An aspartate sits among the largely nonpolar helical residues that line one site on a DUF6998 domain-containing protein from Rhizobiaceae, the target of this design run.

Target sequence: MPDVILRLVEAHQAVVKHYESSRRTFTLDGKLIGDIGEAVACELFDIELSTSNDHGIDAYAKDGRSVQIKATATSGNPMFRPVEKRADHLIFLGLDLKCGIGRVLYNGPEHLVLRDMPSEWSDQRPVSKRALRKAIEDQPPRSELPRRKV

Starting design, a 63-residue minibinder: QEEIFPFSSEIVAEVVLKHMREGYETNPNYREVLKKISPEAAELFEKYIDTPEFLEYLKKLSQ

Co-folded model of the target and the binder:
Amino acid sequence: MPDVILRLVEAHQAVVKHYESSRRTFTLDGKLIGDIGEAVACELFDIELSTSNDHGIDAYAKDGRSVQIKATATSGNPMFRPVEKRADHLIFLGLDLKCGIGRVLYNGPEHLVLRDMPSEWSDQRPVSKRALRKAIEDQPPRSELPRRKV
Amino acid sequence: QEEIFPFSSEIVAEVVLKHMREGYETNPNYREVLKKISPEAAELFEKYIDTPEFLEYLKKLSQ
């Protein structure tokens, strides 16, 4: 990753953080990393970003599965909100912006990741790495979305 | 581990410039706060936002 691009990312994040300490007009910064993750996921997988306002669905796969995309630029756990519509499938990416290298941390049915969530919750809740590992172990064979052919 | 992949610096540049432009256009203090927090980054941003082909400029720097 060119240093100038990294400096722009850091500068923008610093402005966002400044507004977190006061009344702010910006959305909290999970948006930048989330948008990078969506763009990267569309490069990796044959999916199309949704134009709807359904908060639990970011994209659709060619086979018709609805997809939620989550990304972290750290070792952070994925965060979920209560939503009326859940995606069929989850793509969770770890991104190393400095190296320009990512990792697919989950590619499978979303319901397996969320199965231990309470029946009602009101705010964002993390899913633990242990829950992700168990979801990977329990996912059906060939349930993954295939990578784009290069 | 499985499923490691490269991703382009162009994607990162495109998204961050979109976010910075939105901040600039929707918040009249964005430029002032950016200059105060990081004068160096503000100079870089002003250089890129005013160029007709700023994405092409970043692509050249990425080589």

All structures and effects on binding described here were predicted by computer, and none was measured at the bench.

The aspartate, target D35, accepted a hydrogen bond from H19 in the binder's first helix. A short binder strand paired with the target strand carrying G102 and V104, while the binder's second and third helices lay along the target's first. Each variant was built on the running best and compared with it. Edited residues always belong to the binder, and the residues they touch belong to the target.

## Variant 1

I11->V shortened a first-helix residue touching target A39, V40 and E43. I37->V trimmed a second-helix contact with A14 and V15, and L55->E changed a fourth-helix residue with no lasting contact.

Predicted binding was essentially unchanged, so the starting design stayed. V11 kept only A39 and V37 only A14, suggesting that the lost contacts were dispensable here.

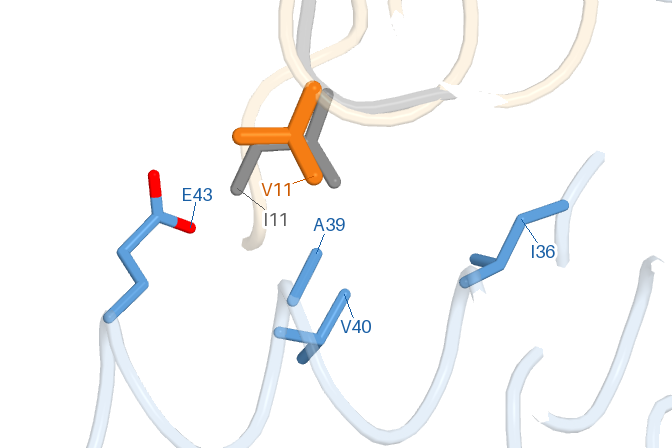
I11->V near target A39, V40 and E43, with the old side chain gray, the new one orange and target residues blue. The close-ups each come from a single predicted structure, whose polar contacts are dashed; the text counts only contacts that most of the models share.

## Variant 2

F7->L changed a loop residue lying against target V40, L95 to L97, and G100 to G102. N29->G altered a loop that grazed Y19, and I37->V again trimmed the contact with A14 and V15.

This variant came out ahead in the prediction and became the running best. L7 kept every partner but D96, G29 hydrogen-bonded to Y19 through its backbone, and binder E2 gained a salt bridge with R103. Glycine's flexibility may have helped the loop settle, though no edit was tested alone.

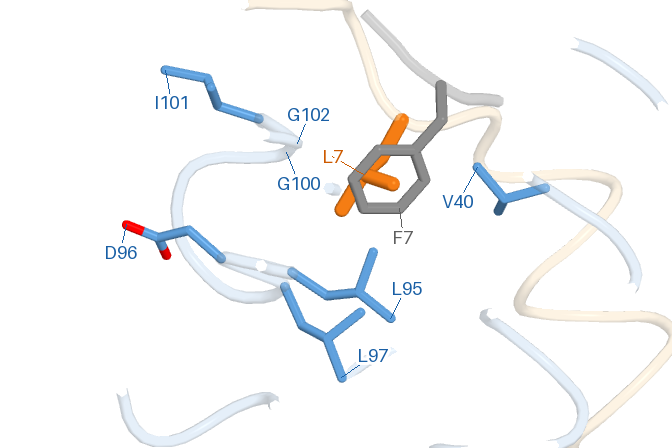
F7->L beside target V40, L95, L97 and G100.

## Variant 3

L7->H put a polar ring against target L95, L97 and I101. I11->V shortened the residue touching A39 and E43, and S62->F enlarged one near the binder's end that touched P2.

The set was predicted to weaken binding sharply, and no reliable complex emerged. Since I11->V had been tolerated earlier, suspicion falls on the bulky F62 or on H7, whose nitrogens would be poorly satisfied among nonpolar neighbors.

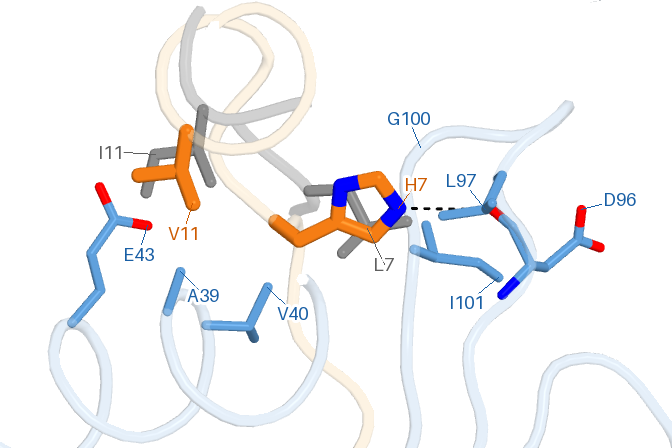
L7->H and I11->V near target V40, E43, L97 and I101.

## Variant 4

P6->N changed a strand residue grazing target G100. In the first helix, A13->R enlarged a contact with I5, and H19->L replaced the histidine that bonded to D35 and touched H12, K31 and L32.

The variant came out far behind in the prediction, with its placement on the target uncertain. Leucine's side chain cannot hydrogen-bond to D35, and arginine may not fit where alanine did.

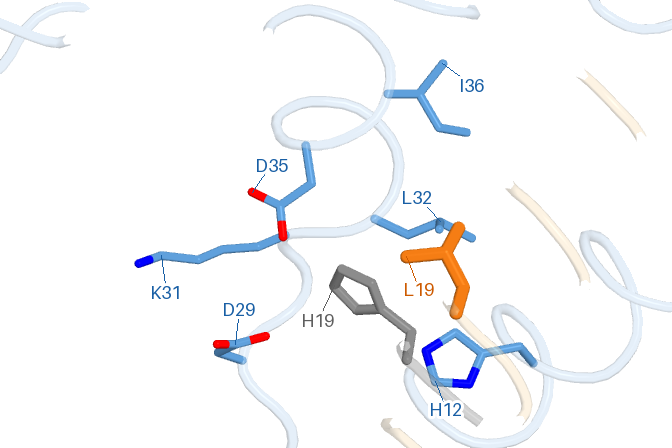
H19->L near target H12, L32 and D35, with the variant laid onto the earlier design's pose.

## Variant 5

E3->R reversed a charge paired with target R147. Y30->E replaced a second-helix ring that hydrogen-bonded to H12 and touched V15 and L28. L44->A and L58->H changed later helical residues resting near V4.

Together they were predicted to diminish binding. The R147 salt bridge vanished, E30 turned toward Y19, F26 and T27, and H58 left V4. New hydrogen bonds to T27 apparently did not make up for these losses.

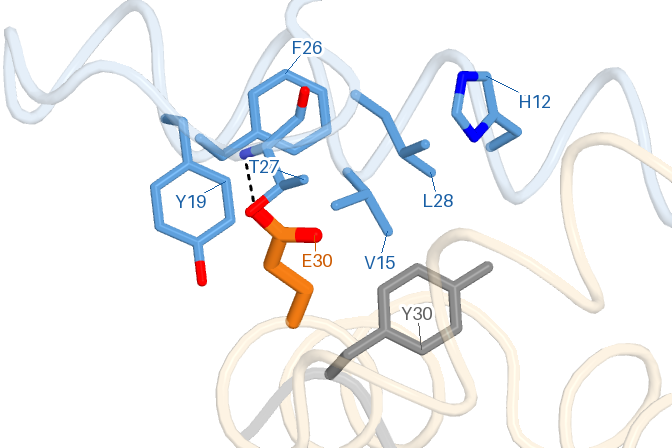
Y30->E among target H12, V15, Y19 and T27.

## Variant 6

E2->I replaced a residue salt-bridged to target R103 and touching L105. L7->I reshaped the loop side chain against V40, L95 and L97. T26->R changed a first-helix residue without a stable partner, and L44->T one that brushed V4 and L8.

These edits were predicted to boost binding, and the variant became the running best. I2 lay against R103 and L105, I7 traded V40 for M1, and T44 settled onto V4 and L8. R26 touched T27 and formed a salt bridge with D29. Closer packing and the new charge pair may both have contributed.

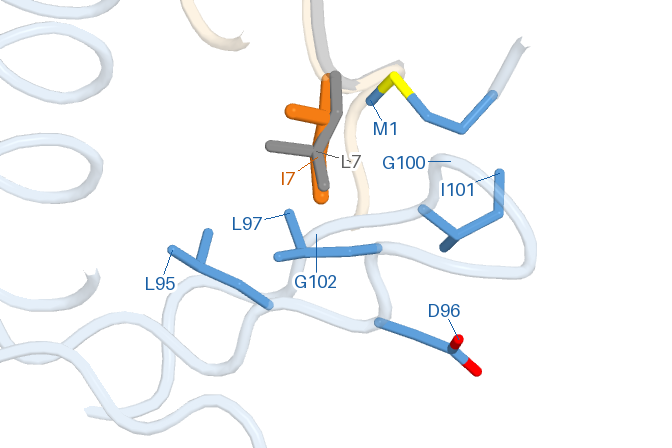
L7->I beside target M1, L95, L97 and I101.

## Variant 7

F5->Y added a hydroxyl to the strand ring nestled among target V40, L44, L93 and G102 to V104. R26->Q removed the charge facing D29, N27->G removed a loop side chain touching Y19, F26 and T27, and A41->R enlarged a third-helix contact with L8.

Predicted binding weakened greatly. Y5 lost L93, the D29 salt bridge disappeared, and G27 lost touch with the target. R41 paired with E10 but also approached R7, where like charges probably repelled.

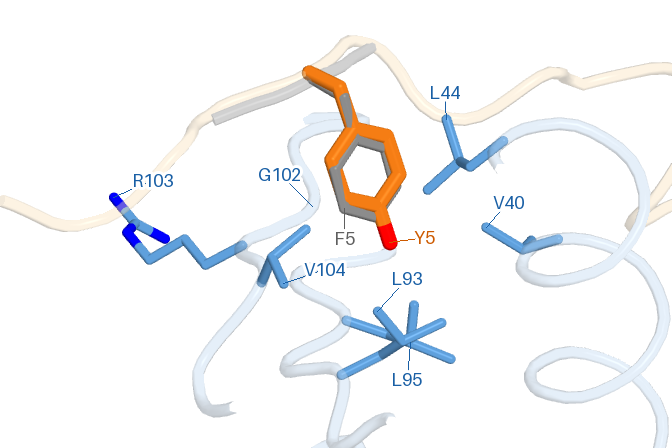
F5->Y among target V40, L44 and L93.

## Variant 8

S8->N changed a loop residue skimming target E43, and S38->V another skimming A11. R26->H replaced the partner of D29, and N27->Y the residue against Y19, F26 and T27.

The variant came out behind in the prediction. N8 hydrogen-bonded to E43, V38 leaned on A11, and Y27 bonded to T27 but left Y19. H26 made no lasting contact, suggesting that arginine's reach and charge suited D29 better.

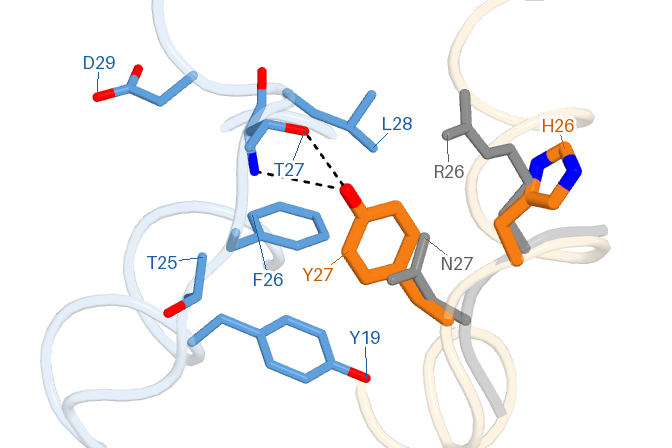
N27->Y and R26->H near target Y19, T27 and D29.

## Variant 9

F5->Y again altered the ring touching target L93, and I7->L restored leucine to the position touching M1, L95 and L97. L34->D put an acid on the second helix against A11 and V15.

The combination was predicted to diminish binding severely. Y5 again lost L93, while D34 left A11 and hydrogen-bonded to Y19. Leucine had served at position 7 before, so the likelier cost was polarity at two nonpolar patches.

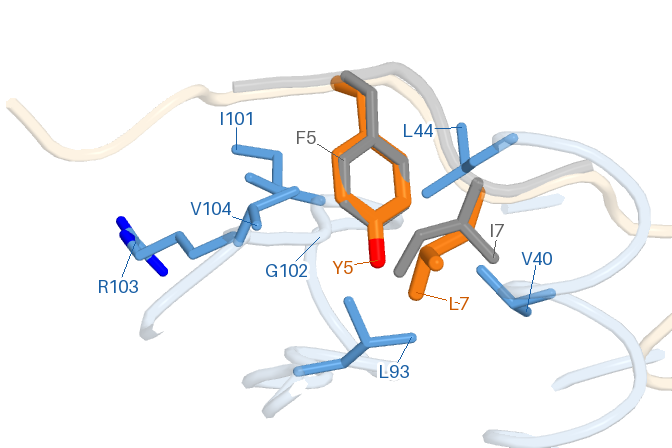
F5->Y and I7->L near target V40, L44, L93 and I101.

## Variant 10

I4->Y enlarged a strand residue grazing target G102 and R103. H19->K replaced the ring bonded to D35 and touching H12, L28, K31 and L32. E40->W removed a third-helix salt bridge with R7.

The prediction placed this variant behind. K19 formed a salt bridge with D35 but lost H12, L28 and K31. Y4 lay on R103, and W40 covered V4, R7 and L8, while binder T44 lost V4 and L8. The new contacts seem to have come at the expense of more useful ones.

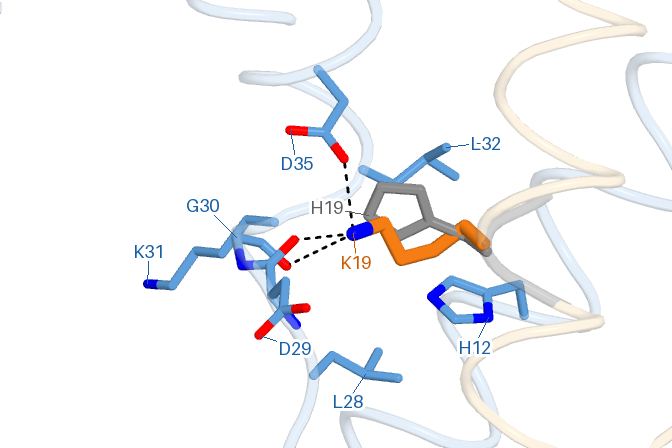
H19->K among target H12, L28, L32 and D35.

## Variant 11

P6->L changed the strand residue near target G100. V12->F enlarged a first-helix side chain among M1, I5 and I36, and L34->I reshaped the contact with A11 and V15.

This set came out far behind in the prediction and gave no dependable arrangement on the target. Phenylalanine may have overfilled the valine's space, although losing proline's backbone constraint could also have mattered.

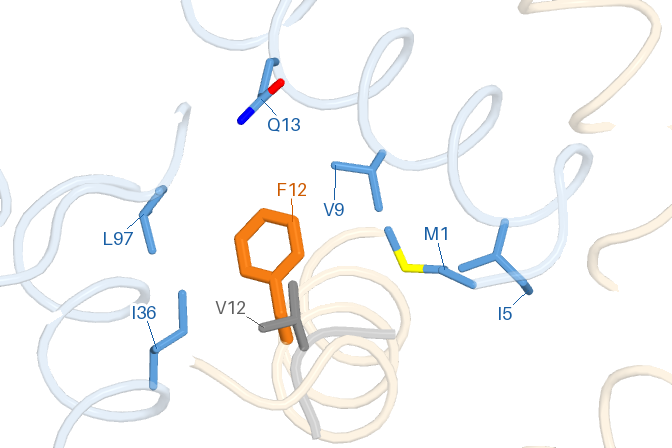
V12->F near target M1, I5 and I36.

## Variant 12

I2->V shortened a contact with target R103 and L105, and F5->T removed the ring among V40, L44 and L93. V15->F enlarged a first-helix residue against D35 and I36, while Y30->F deleted the hydroxyl near H12.

A steep weakening of binding was predicted. V2 lost L105, F30 lost H12 and F26, and F15 added A39. T5 kept its backbone bond but touched only L44 and G102, probably leaving the pocket underfilled.

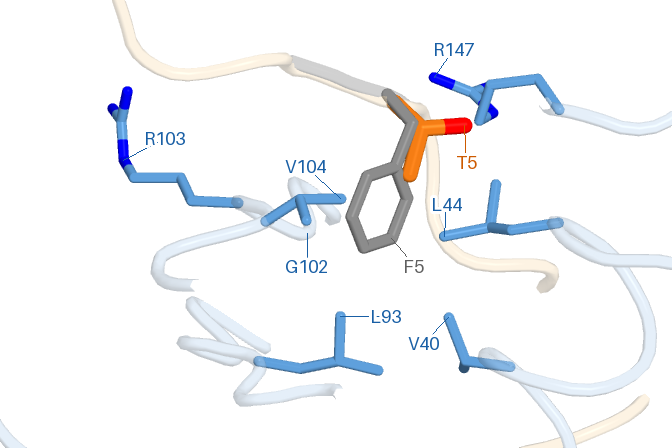
F5->T among target V40, L44, L93 and G102.

## Variant 13

I7->V shortened the residue reaching target M1, L95 and L97. I11->M changed the contact with A39, V40 and E43, M20->I the first-helix contact with L8 and H12, and N27->H the one with Y19, F26 and T27.

The edits were predicted to diminish binding substantially. I20 kept its partners and M11 traded E43 for I36, but H27 touched only L28. V7 retained just G100 and I101, suggesting that it was too short.

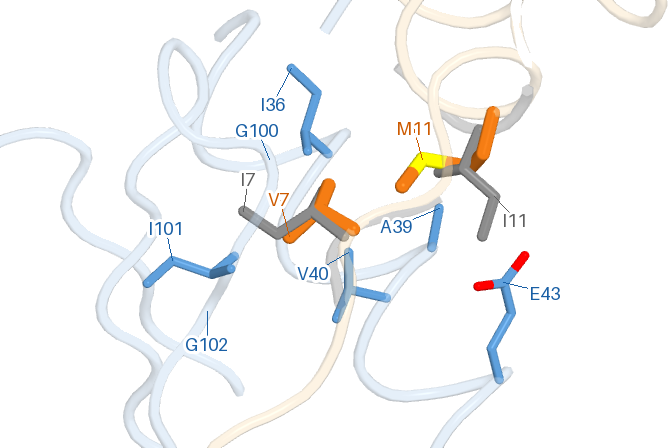
I7->V and I11->M near target I36, V40, G100 and I101.

## Variant 14

E3->R again reversed the charge facing target R147. V12->T added polarity against M1, I5 and I36. Y30->S removed the ring on H12, V15 and F26, and L34->F enlarged the contact with A11 and V15.

In the prediction, the variant fell far behind. F34 kept its partners, but R3 lost R147, T12 lost I36, and S30 held only Y19. The loss of both a charge pair and nonpolar packing could explain the drop.

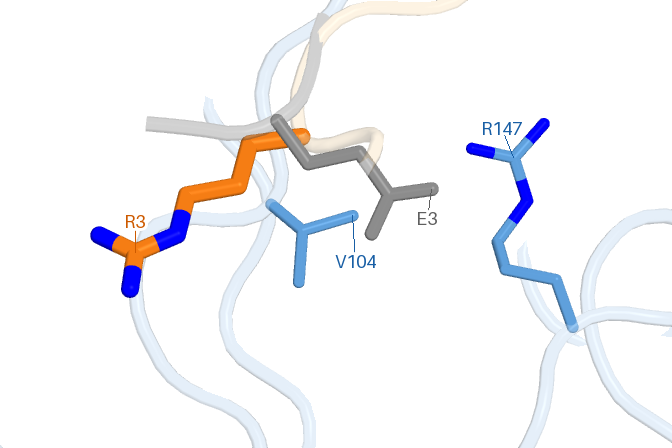
E3->R near target V104 and R147.

## Variant 15

I4->K placed a positive charge near target R103, and I7->M changed the branched residue touching M1, L95, L97 and G102. F45->N replaced a third-helix ring grazing L8, and L58->K a fourth-helix contact with V4.

Binding was predicted to weaken markedly. K4 sat near the like-charged R103, M7 exchanged M1 and G102 for V40, and K58 left V4. Repulsion may have contributed, as may disturbance of the binder's own core, which interface contacts cannot show.

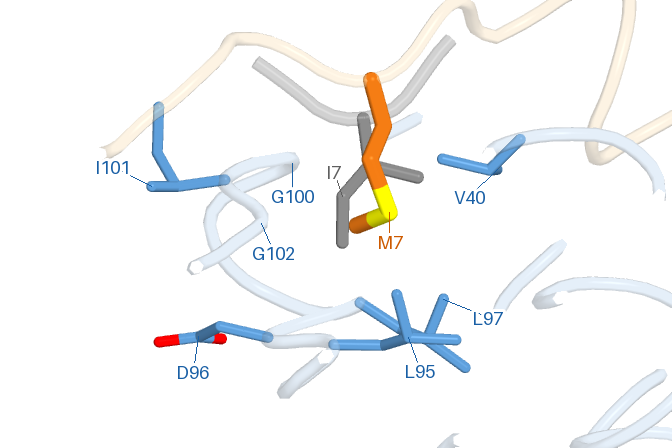
I7->M beside target V40, L95, L97 and G102.

## Variant 16

L17->M changed a first-helix contact with target L8. Y30->H shrank the ring on H12, V15 and F26, and L58->E put a charge at the V4 contact.

This variant came out far behind in the prediction. M17 and E58 had no stable partners. H30 touched F26 and bonded to Y19 but, like every replacement for Y30, lost H12. Tyrosine's length and hydroxyl probably suited that reach.

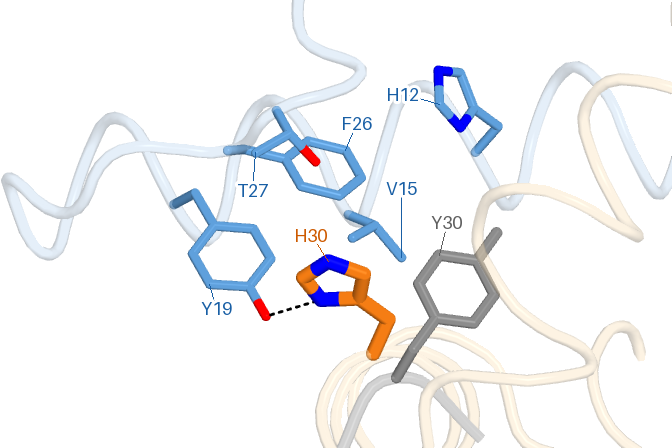
Y30->H among target H12, V15, Y19 and F26.

## The overall best

Variant 6 was the best design, with a confidently modelled interface and much stronger predicted binding than the start. It carried E2->I, F7->I, T26->R, N29->G, I37->V and L44->T.

Final sequence: QIEIFPISSEIVAEVVLKHMREGYERNPGYREVLKKVSPEAAETFEKYIDTPEFLEYLKKLSQ

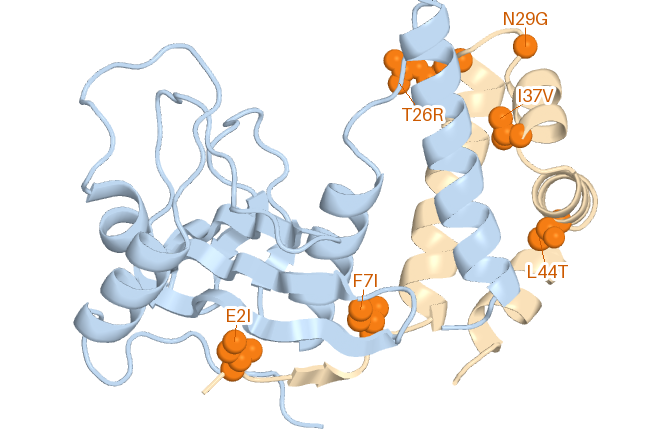
The final complex, with the target pale blue, the binder pale orange and side chains that differ from the start as orange spheres.

Because edits came in groups, the preferences at single positions are inferences. The predictions favor a binder whose backbone pairs with target G100, G102 and V104. Along that stretch they favor phenylalanine at binder position 5, filling the V40, L44 and L93 pocket, and isoleucine or leucine at 7, reaching L95 and L97. On the helices they favor compact nonpolar residues at binder positions 12 and 15, and leucine at 34 and 58.

The favored polar partners are binder H19 for target D35, Y30 for H12 and N27 for T27. Binder E3, R26 and E40 complement the charges of target R147, D29 and R7. The predictions argue against adding polar groups to the nonpolar pockets, shrinking binder positions 5 or 7, crowding 12 or 13, and placing positive charges beside the target's arginines.